# Mutating a minibinder against the Mu-like prophage FluMu protein

The target was the Mu-like prophage FluMu protein from Rhizobiaceae, or possibly one domain of it.

Target sequence: MSTKTVKLSAPIEVNGQQVSELTFREAEVGDLMISGRFKDEMSQTIAVLASIADVPLPAFQKIKARDLKVIMAEVGDLMGNEAAAKTGD

Starting binder sequence: SEEEISEEEVQRALQNYLRLMQRVVRRNGGASPELYEALRRLYRSLVRSMQRVFERDIDEEEAERAFERFLRA

Backbone model:
Amino acid sequence: MSTKTVKLSAPIEVNGQQVSELTFREAEVGDLMISGRFKDEMSQTIAVLASIADVPLPAFQKIKARDLKVIMAEVGDLMGNEAAAKTGD
Amino acid sequence: SEEEISEEEVQRALQNYLRLMQRVVRRNGGASPELYEALRRLYRSLVRSMQRVFERDIDEEEAERAFERFLRA
């Protein structure tokens, strides 16, 4: 399973521990459907990202805006990188 | 960072999100009407969120057409 790790410019607290990086796995249907629990676009996007990072949403919401920019770009890149890796088989 | 994300990087990210959704649909064995509409709403949300986060105007009508091309077939 492909993953992407993004370093945070400032740590966040997850379950009582300081976390300086988040690891995003390949999305599943359940992750994408989480967006249906929210009305506003930003909350829908953030909730899906938190789900694929396996981070509680309240904790994920503490990330810096600059880190969100990196995450949105890098998670998109995950799909391209995964395709290249599979070609090697 | 303080530097703007390039137009090419934004378009690449959007395309990769469509590929992600396409892969999820294939693993699911297709998309029910309910899943298809959920993905459409999510992609629309991603586009609008990216406009705010990257401070760029994205053609939302063109994005809608791209979604239909990628996920209809």

All structures and effects described here came from computation, not from experiment.

## The first helix

In trial 1, a binder with leucine in place of Asn16, tyrosine in place of Leu20 and alanine in place of Arg27 had lower predicted affinity than the starting design. Asn16 had hydrogen-bonded to the backbone of target Gly76, and Leu20 had nestled against target Ala27, Leu32 and Met79. The variant could not be placed reliably, so its contacts were unknown.

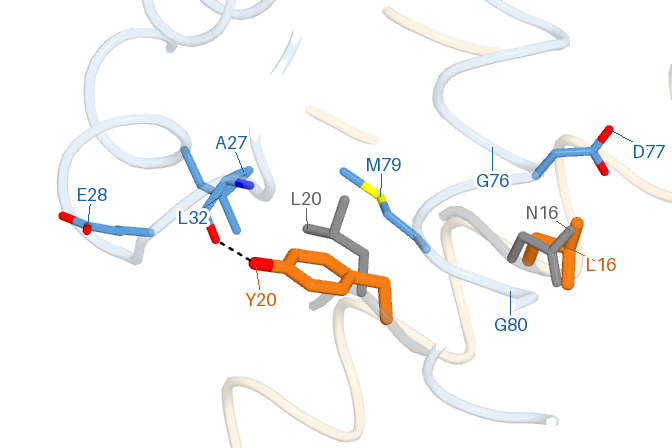
Leucine in place of Asn16 and tyrosine in place of Leu20, with old side chains gray, new ones orange and target residues, including Leu32 and Gly76, blue. Each close-up shows one of several predicted models, with close polar atoms joined by dashes; only those that persist from model to model count as bonds in the text.

In trial 2, proline in place of Tyr17 and aspartate in place of Asn28 were predicted to make binding far worse. Tyr17 had hydrogen-bonded to the backbone of target Met72, and Asn28 had touched target Val29. No dependable complex emerged. Proline lacks the amide hydrogen a helix needs and may have distorted this one.

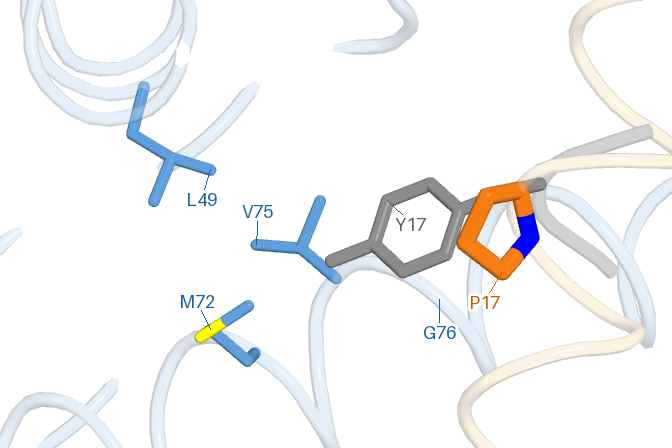
Proline in place of Tyr17, near target Met72, Val75 and Gly76.

## The second helix and the target's methionines

Against the starting design, trial 3, threonine in place of Ser49, was computed to be about equivalent and was not kept. Threonine preserved the hydrogen bond to target Thr45 and additionally reached target Met72. However, binder Val53 lost Met72 and binder Arg52 lost target Met42, perhaps cancelling the gain.

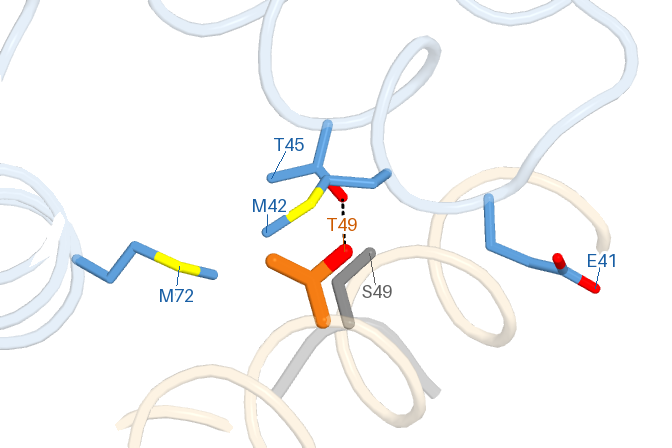
Threonine in place of Ser49, near target Met42, Thr45 and Met72.

With leucine in place of Ala38 in trial 4, predicted binding improved, and the mutation was carried forward. Both residues lay against target Met33, but the larger leucine probably covered more of that flexible, nonpolar side chain.

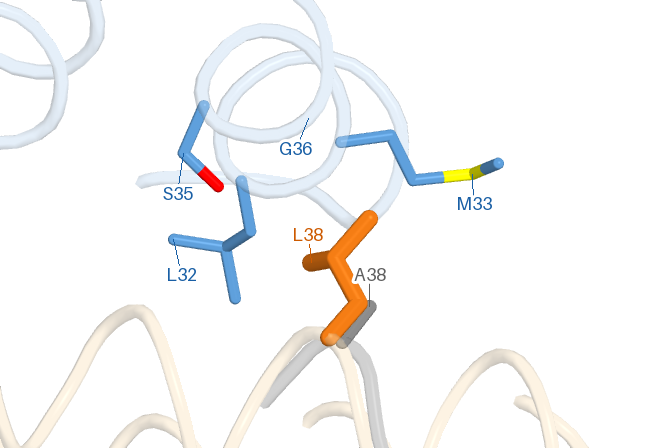
Leucine in place of Ala38, near target Leu32 and Met33.

## The acidic edge

The trial 5 variant, with glutamate in place of Arg23, had far lower predicted affinity than the best design so far. Arginine had formed a salt bridge with target Glu26, hydrogen-bonded to the backbone of target Met79 and touched target Glu82. Glutamate held no lasting contact, probably because the two acidic neighbors repelled it.

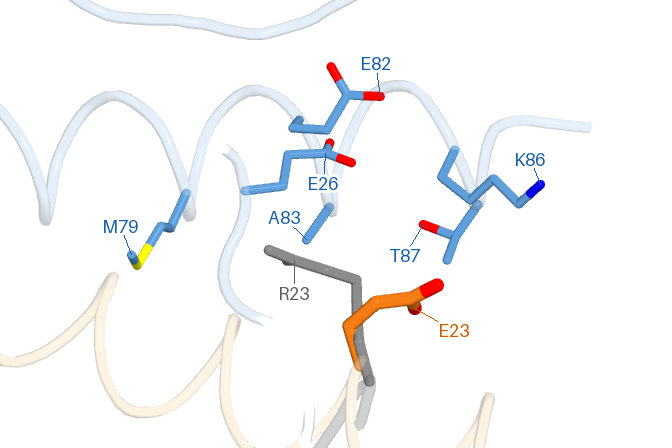
Glutamate in place of Arg23, near target Glu26, Met79 and Glu82.

## The face of the second helix

In trial 6, arginine in place of Leu42, tyrosine in place of Ser45 and methionine in place of Phe54 made modelled binding far worse. Leu42 had sat against target Leu32, Ser35 and Val48, Ser45 against target Glu41 and Gln44, and Phe54 against target Lys69 and Met72. The variant's placement was uncertain, leaving buried charge and crowding as possible causes.

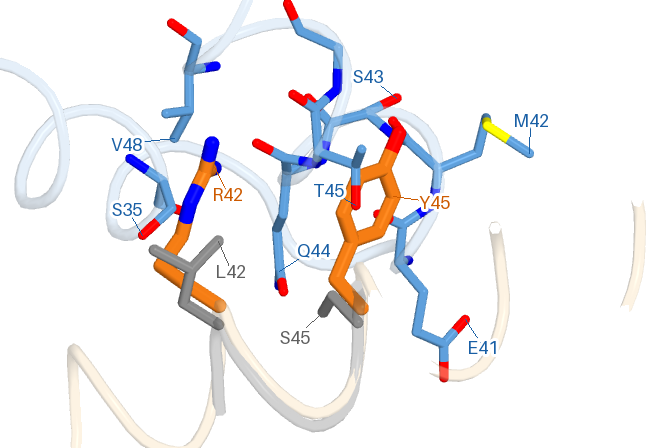
Arginine in place of Leu42 and tyrosine in place of Ser45, superimposed on the earlier design's pose near target Gln44, Thr45 and Val48.

Compared with the best design so far, trial 7, alanine in place of Ser45 and leucine in place of Val53, was predicted to bind better, and both mutations were kept. Alanine gave up a hydrogen bond to target Gln44 but stayed against it, while leucine met the same target residues as valine: Leu68, Lys69 and Met72. Both newcomers favor helices more than their predecessors, which may have helped.

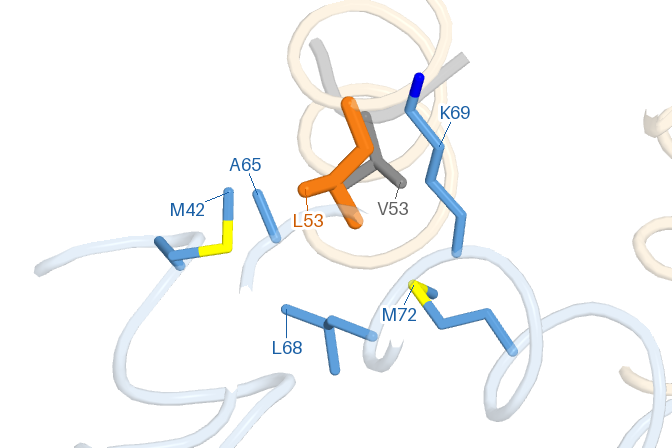
Leucine in place of Val53, near target Leu68, Lys69 and Met72.

Trial 8 put aspartate in place of Glu3, isoleucine in place of Met21 and threonine in place of Ser49; predicted binding improved, and all three were retained. Their own contacts hardly changed, with position 3 in a loop off the interface and position 21 only grazing target Leu32. Elsewhere, binder Arg27 gained a salt bridge to target Glu26, while target Asp77 exchanged binder Arg12 for binder Asn16 as its partner. The contacts did not single out a cause.

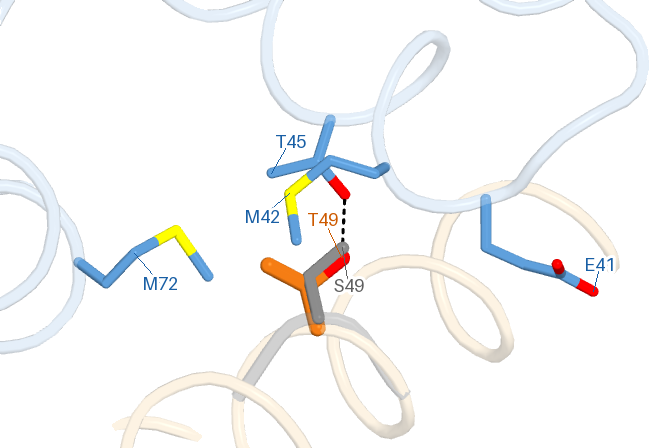
Threonine in place of Ser49, near target Glu41, Thr45 and Met72.

## The rim and center of the interface

In trial 9, a variant with lysine in place of Arg23, tryptophan in place of Arg26 and tyrosine in place of Arg48 had lower predicted affinity than the best design so far. Lysine paired with target Glu26, whereas Arg23 had now rested only on target Glu82, and position 26 had no stable partner either way. Tyrosine still touched target Glu41 but could not keep Arg48's salt bridge to it, a plausible cost.

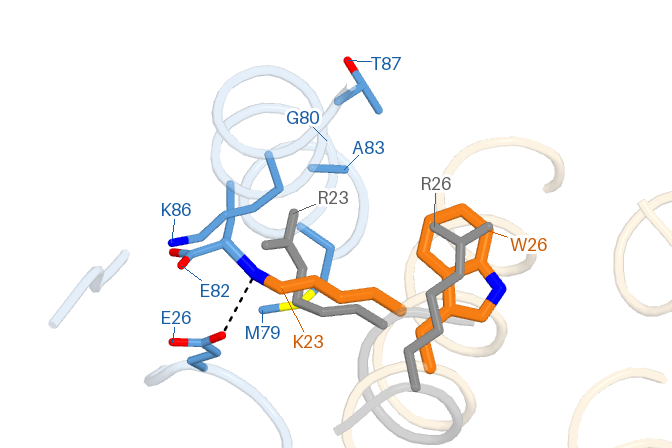
Lysine in place of Arg23 and tryptophan in place of Arg26, shown with target Glu26 and Glu82.

In trial 10, phenylalanine in place of Leu53 and tyrosine in place of Phe54 were predicted to make binding far worse. Phe53 added target Met42 and Ala65 to leucine's contacts, Tyr54 stayed on target Lys69, and binder Asn16 lost its hydrogen bond to target Asp77. The bulkier pair may have fitted poorly despite touching more of the target.

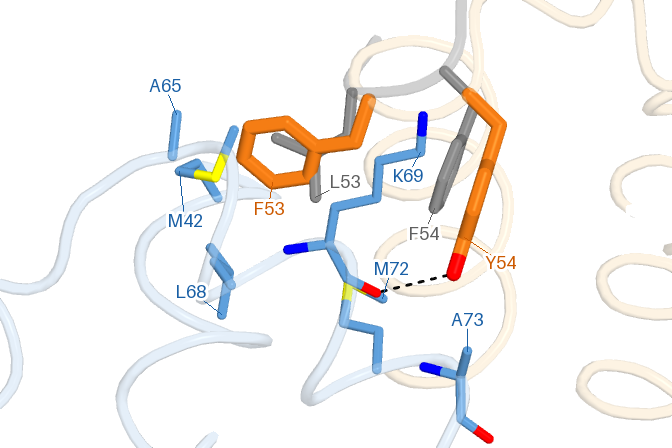
Phenylalanine in place of Leu53 and tyrosine in place of Phe54, near target Ala65, Lys69 and Met72.

Beside the best design so far, trial 11, glutamine in place of Tyr17, glycine in place of Arg26 and proline in place of Ala45, was computed to be far worse. No trustworthy arrangement was found. The variant lacked the ring that had covered target Met72 and Gly76, and each of the two contacting helices received a residue likely to destabilize it.

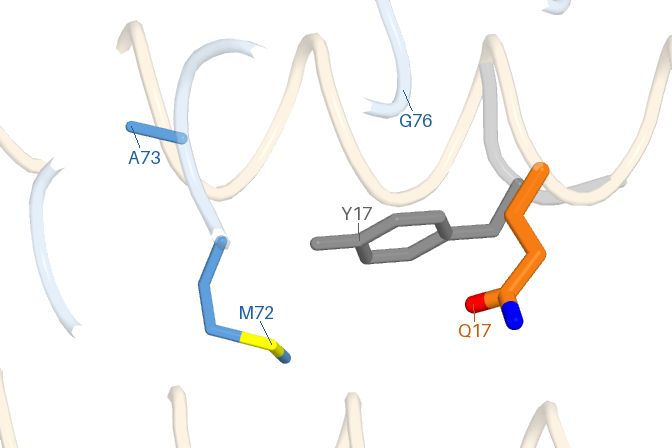
Glutamine in place of Tyr17, superimposed on the earlier design's pose near target Met72, Ala73 and Gly76.

With glutamine in place of Arg41 in trial 12, predicted binding deteriorated. Both residues merely brushed target Gln44 from the second helix, so the contacts did not explain the result.

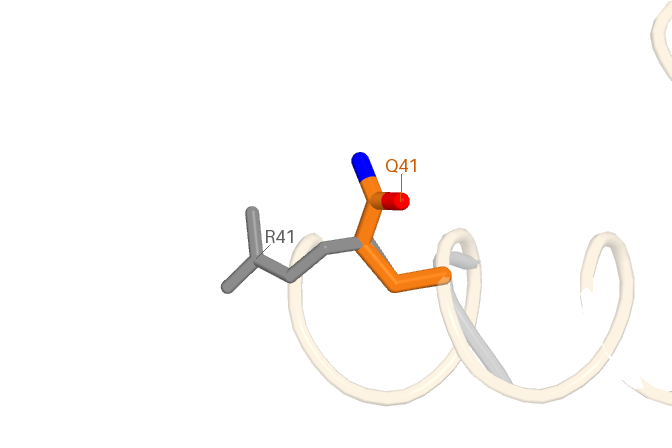
Glutamine in place of Arg41, with no target residue near enough to be drawn.

The trial 13 variant, with tryptophan in place of Arg23, lysine in place of Arg26 and serine in place of Ala45, fell far below the best design so far in predicted affinity. Serine restored the hydrogen bond to target Gln44, and lysine found no lasting partner. Tryptophan lay on target Glu26 and Ala83 instead of target Glu82, and the loss of positive charge at this acidic edge may have mattered.

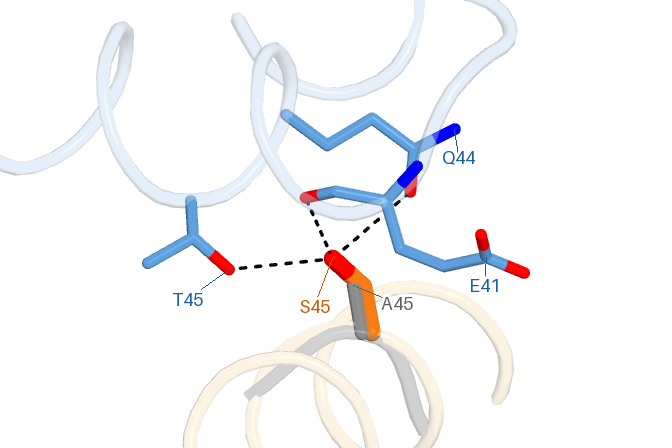
Serine in place of Ala45, near target Glu41, Gln44 and Thr45.

In trial 14, tyrosine in place of Leu20, leucine in place of Arg23 and glycine in place of Leu35 made modelled binding far worse. Tyrosine kept Leu20's partners and added a hydrogen bond to the backbone of target Ala27. Leu23, uncharged, left target Glu82 for target Ala83 and Lys86. Glycine gave up faint contacts with target Val29 and Met33 and may have loosened the second helix.

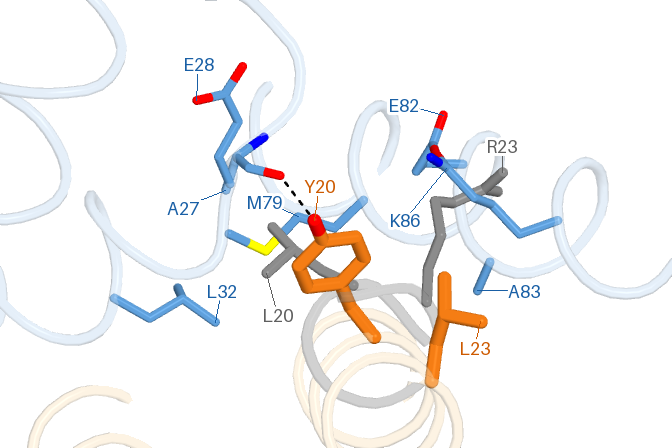
Tyrosine in place of Leu20 and leucine in place of Arg23, near target Ala27, Met79 and Ala83.

## The middle of the second helix

Against the best design so far, trial 15, glutamate in place of Asp3, leucine in place of Ala45 and tyrosine in place of Arg48, came out far worse in prediction. The complex could not be modelled with confidence. Tyrosine removed the charge that had paired with target Glu41, and leucine may have been too large for alanine's spot beside target Gln44.

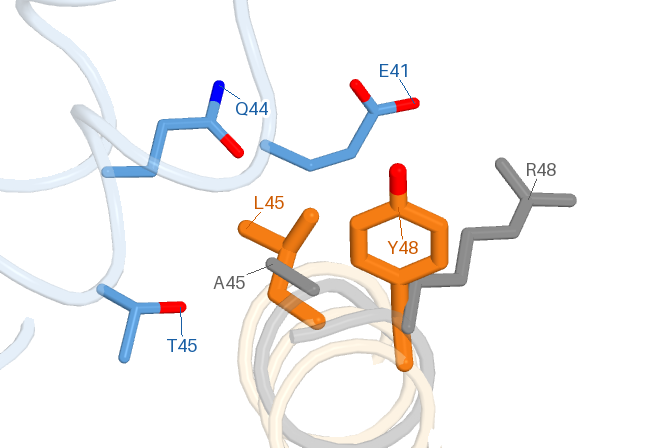
Leucine in place of Ala45 and tyrosine in place of Arg48, near target Glu41, Gln44 and Thr45.

Trial 16 put aspartate in place of Glu2 and tyrosine in place of Leu42, and predicted binding weakened. Position 2 remained off the interface, while tyrosine met the same target residues as leucine: Leu32, Ser35 and Val48. A larger ring with a polar hydroxyl may have suited this mostly nonpolar patch less well.

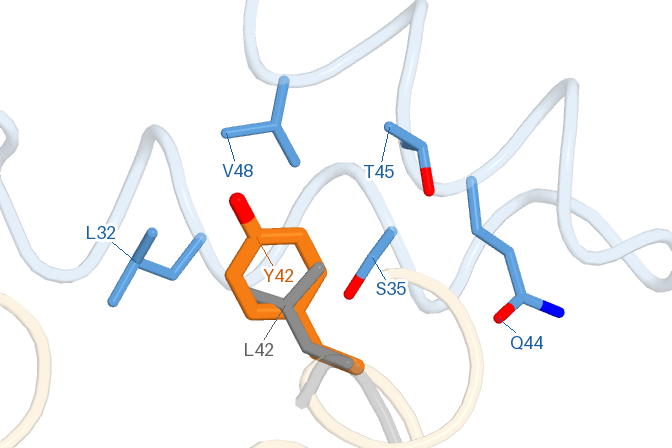
Tyrosine in place of Leu42, near target Leu32, Ser35 and Val48.

## The surface around target Met72 and Gly76

In trial 17, a variant with isoleucine in place of Ala13, glycine in place of Asn16 and glutamine in place of Asn28 had higher predicted affinity than the best design so far, and all three mutations were carried forward. Isoleucine settled on target Ala73, which alanine had scarcely reached, and glutamine kept the contact with target Val29. Glycine surrendered the hydrogen bond to target Asp77, which regained its salt bridge with binder Arg12. Both added nonpolar contact and charge pairing may have contributed.

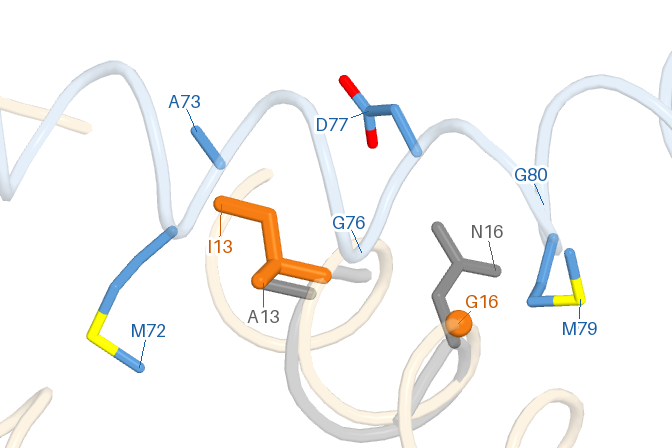
Isoleucine in place of Ala13 and glycine in place of Asn16, near target Ala73, Gly76 and Asp77.

In trial 18, asparagine in place of Tyr17 was predicted to make binding worse. Tyrosine had spread across target Met72, Val75 and Gly76 and hydrogen-bonded to the backbone of that methionine, whereas asparagine only skimmed the glycine. A glycine leaves a flat opening on a helix, which a long aromatic side chain probably filled better than a short amide.

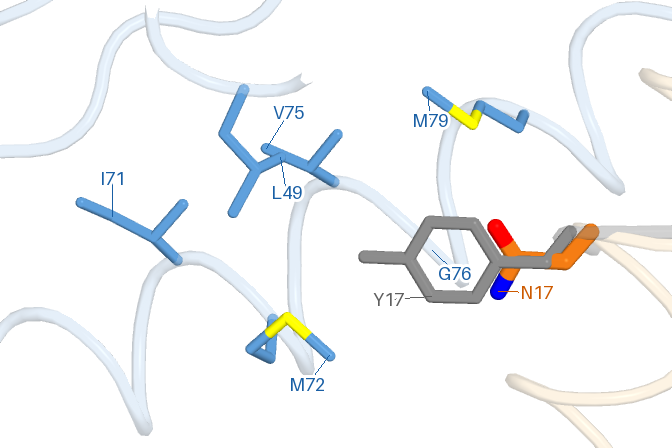
Asparagine in place of Tyr17, near target Met72, Val75 and Gly76.

Compared with the best design so far, trial 19, leucine in place of Ile13, glutamate in place of Arg19 and isoleucine in place of Thr49, was computed to be worse. Leucine reached beyond target Ala73 to target Gly76 and Asp77, but glutamate largely lost arginine's contact with target Ala83. Isoleucine kept threonine's neighbors yet lacked the hydroxyl that had bonded to target Thr45. Either loss could have contributed.

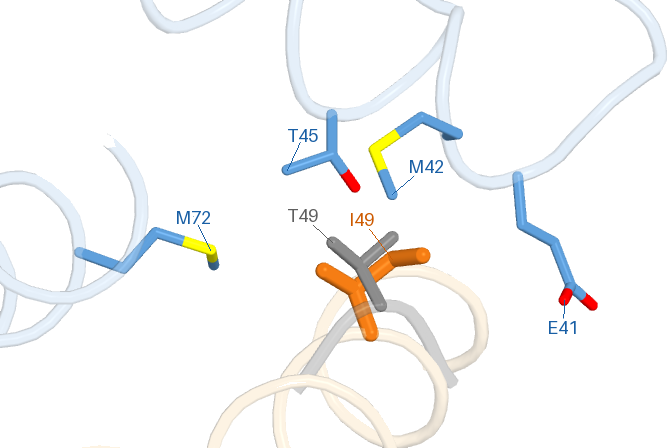
Isoleucine in place of Thr49, near target Met42, Thr45 and Met72.

## The whole interface

The best design overall came from trial 17 and included the mutations of trials 4, 7 and 8. It was predicted to bind far better than the starting design, with a confidently modelled interface.

Final binder sequence: SEDEISEEEVQRILQGYLRLIQRVVRRQGGASPELYELLRRLYRALVRTMQRLFERDIDEEEAERAFERFLRA

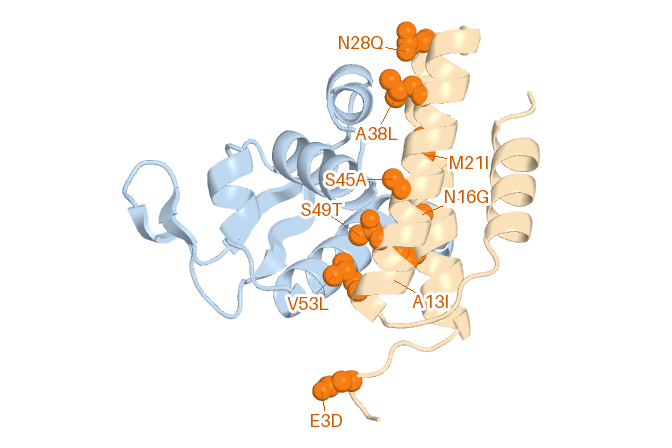
The final complex, with the target pale blue, the binder pale orange and side chains that differ from the start as orange spheres.

The predictions favored two binder helices with a largely nonpolar face. On the first, Tyr17 laid its ring over target Gly76, while Ile13, Leu20 and Val24 supplied aliphatic contacts. On the second, leucines at 38, 42 and 53 met target Met33, Leu32 and Met72, respectively. A small residue at 45 and a hydroxyl at 49 appeared to suit the surface around target Thr45.

At the rim, the predictions favored positive charge: binder Arg23 and Arg27 toward target Glu26, Arg48 toward target Glu41 and Arg12 toward target Asp77. Single mutations gave the clearest support to binder Tyr17, Arg23, Leu38 and, for no evident structural reason, Arg41. The predictions argued against an acid at 23 or a short polar residue at 17 and, on the less certain evidence of combined mutations, against aromatic rings at 20, 42 or 53, bulk at 45 and proline within either helix.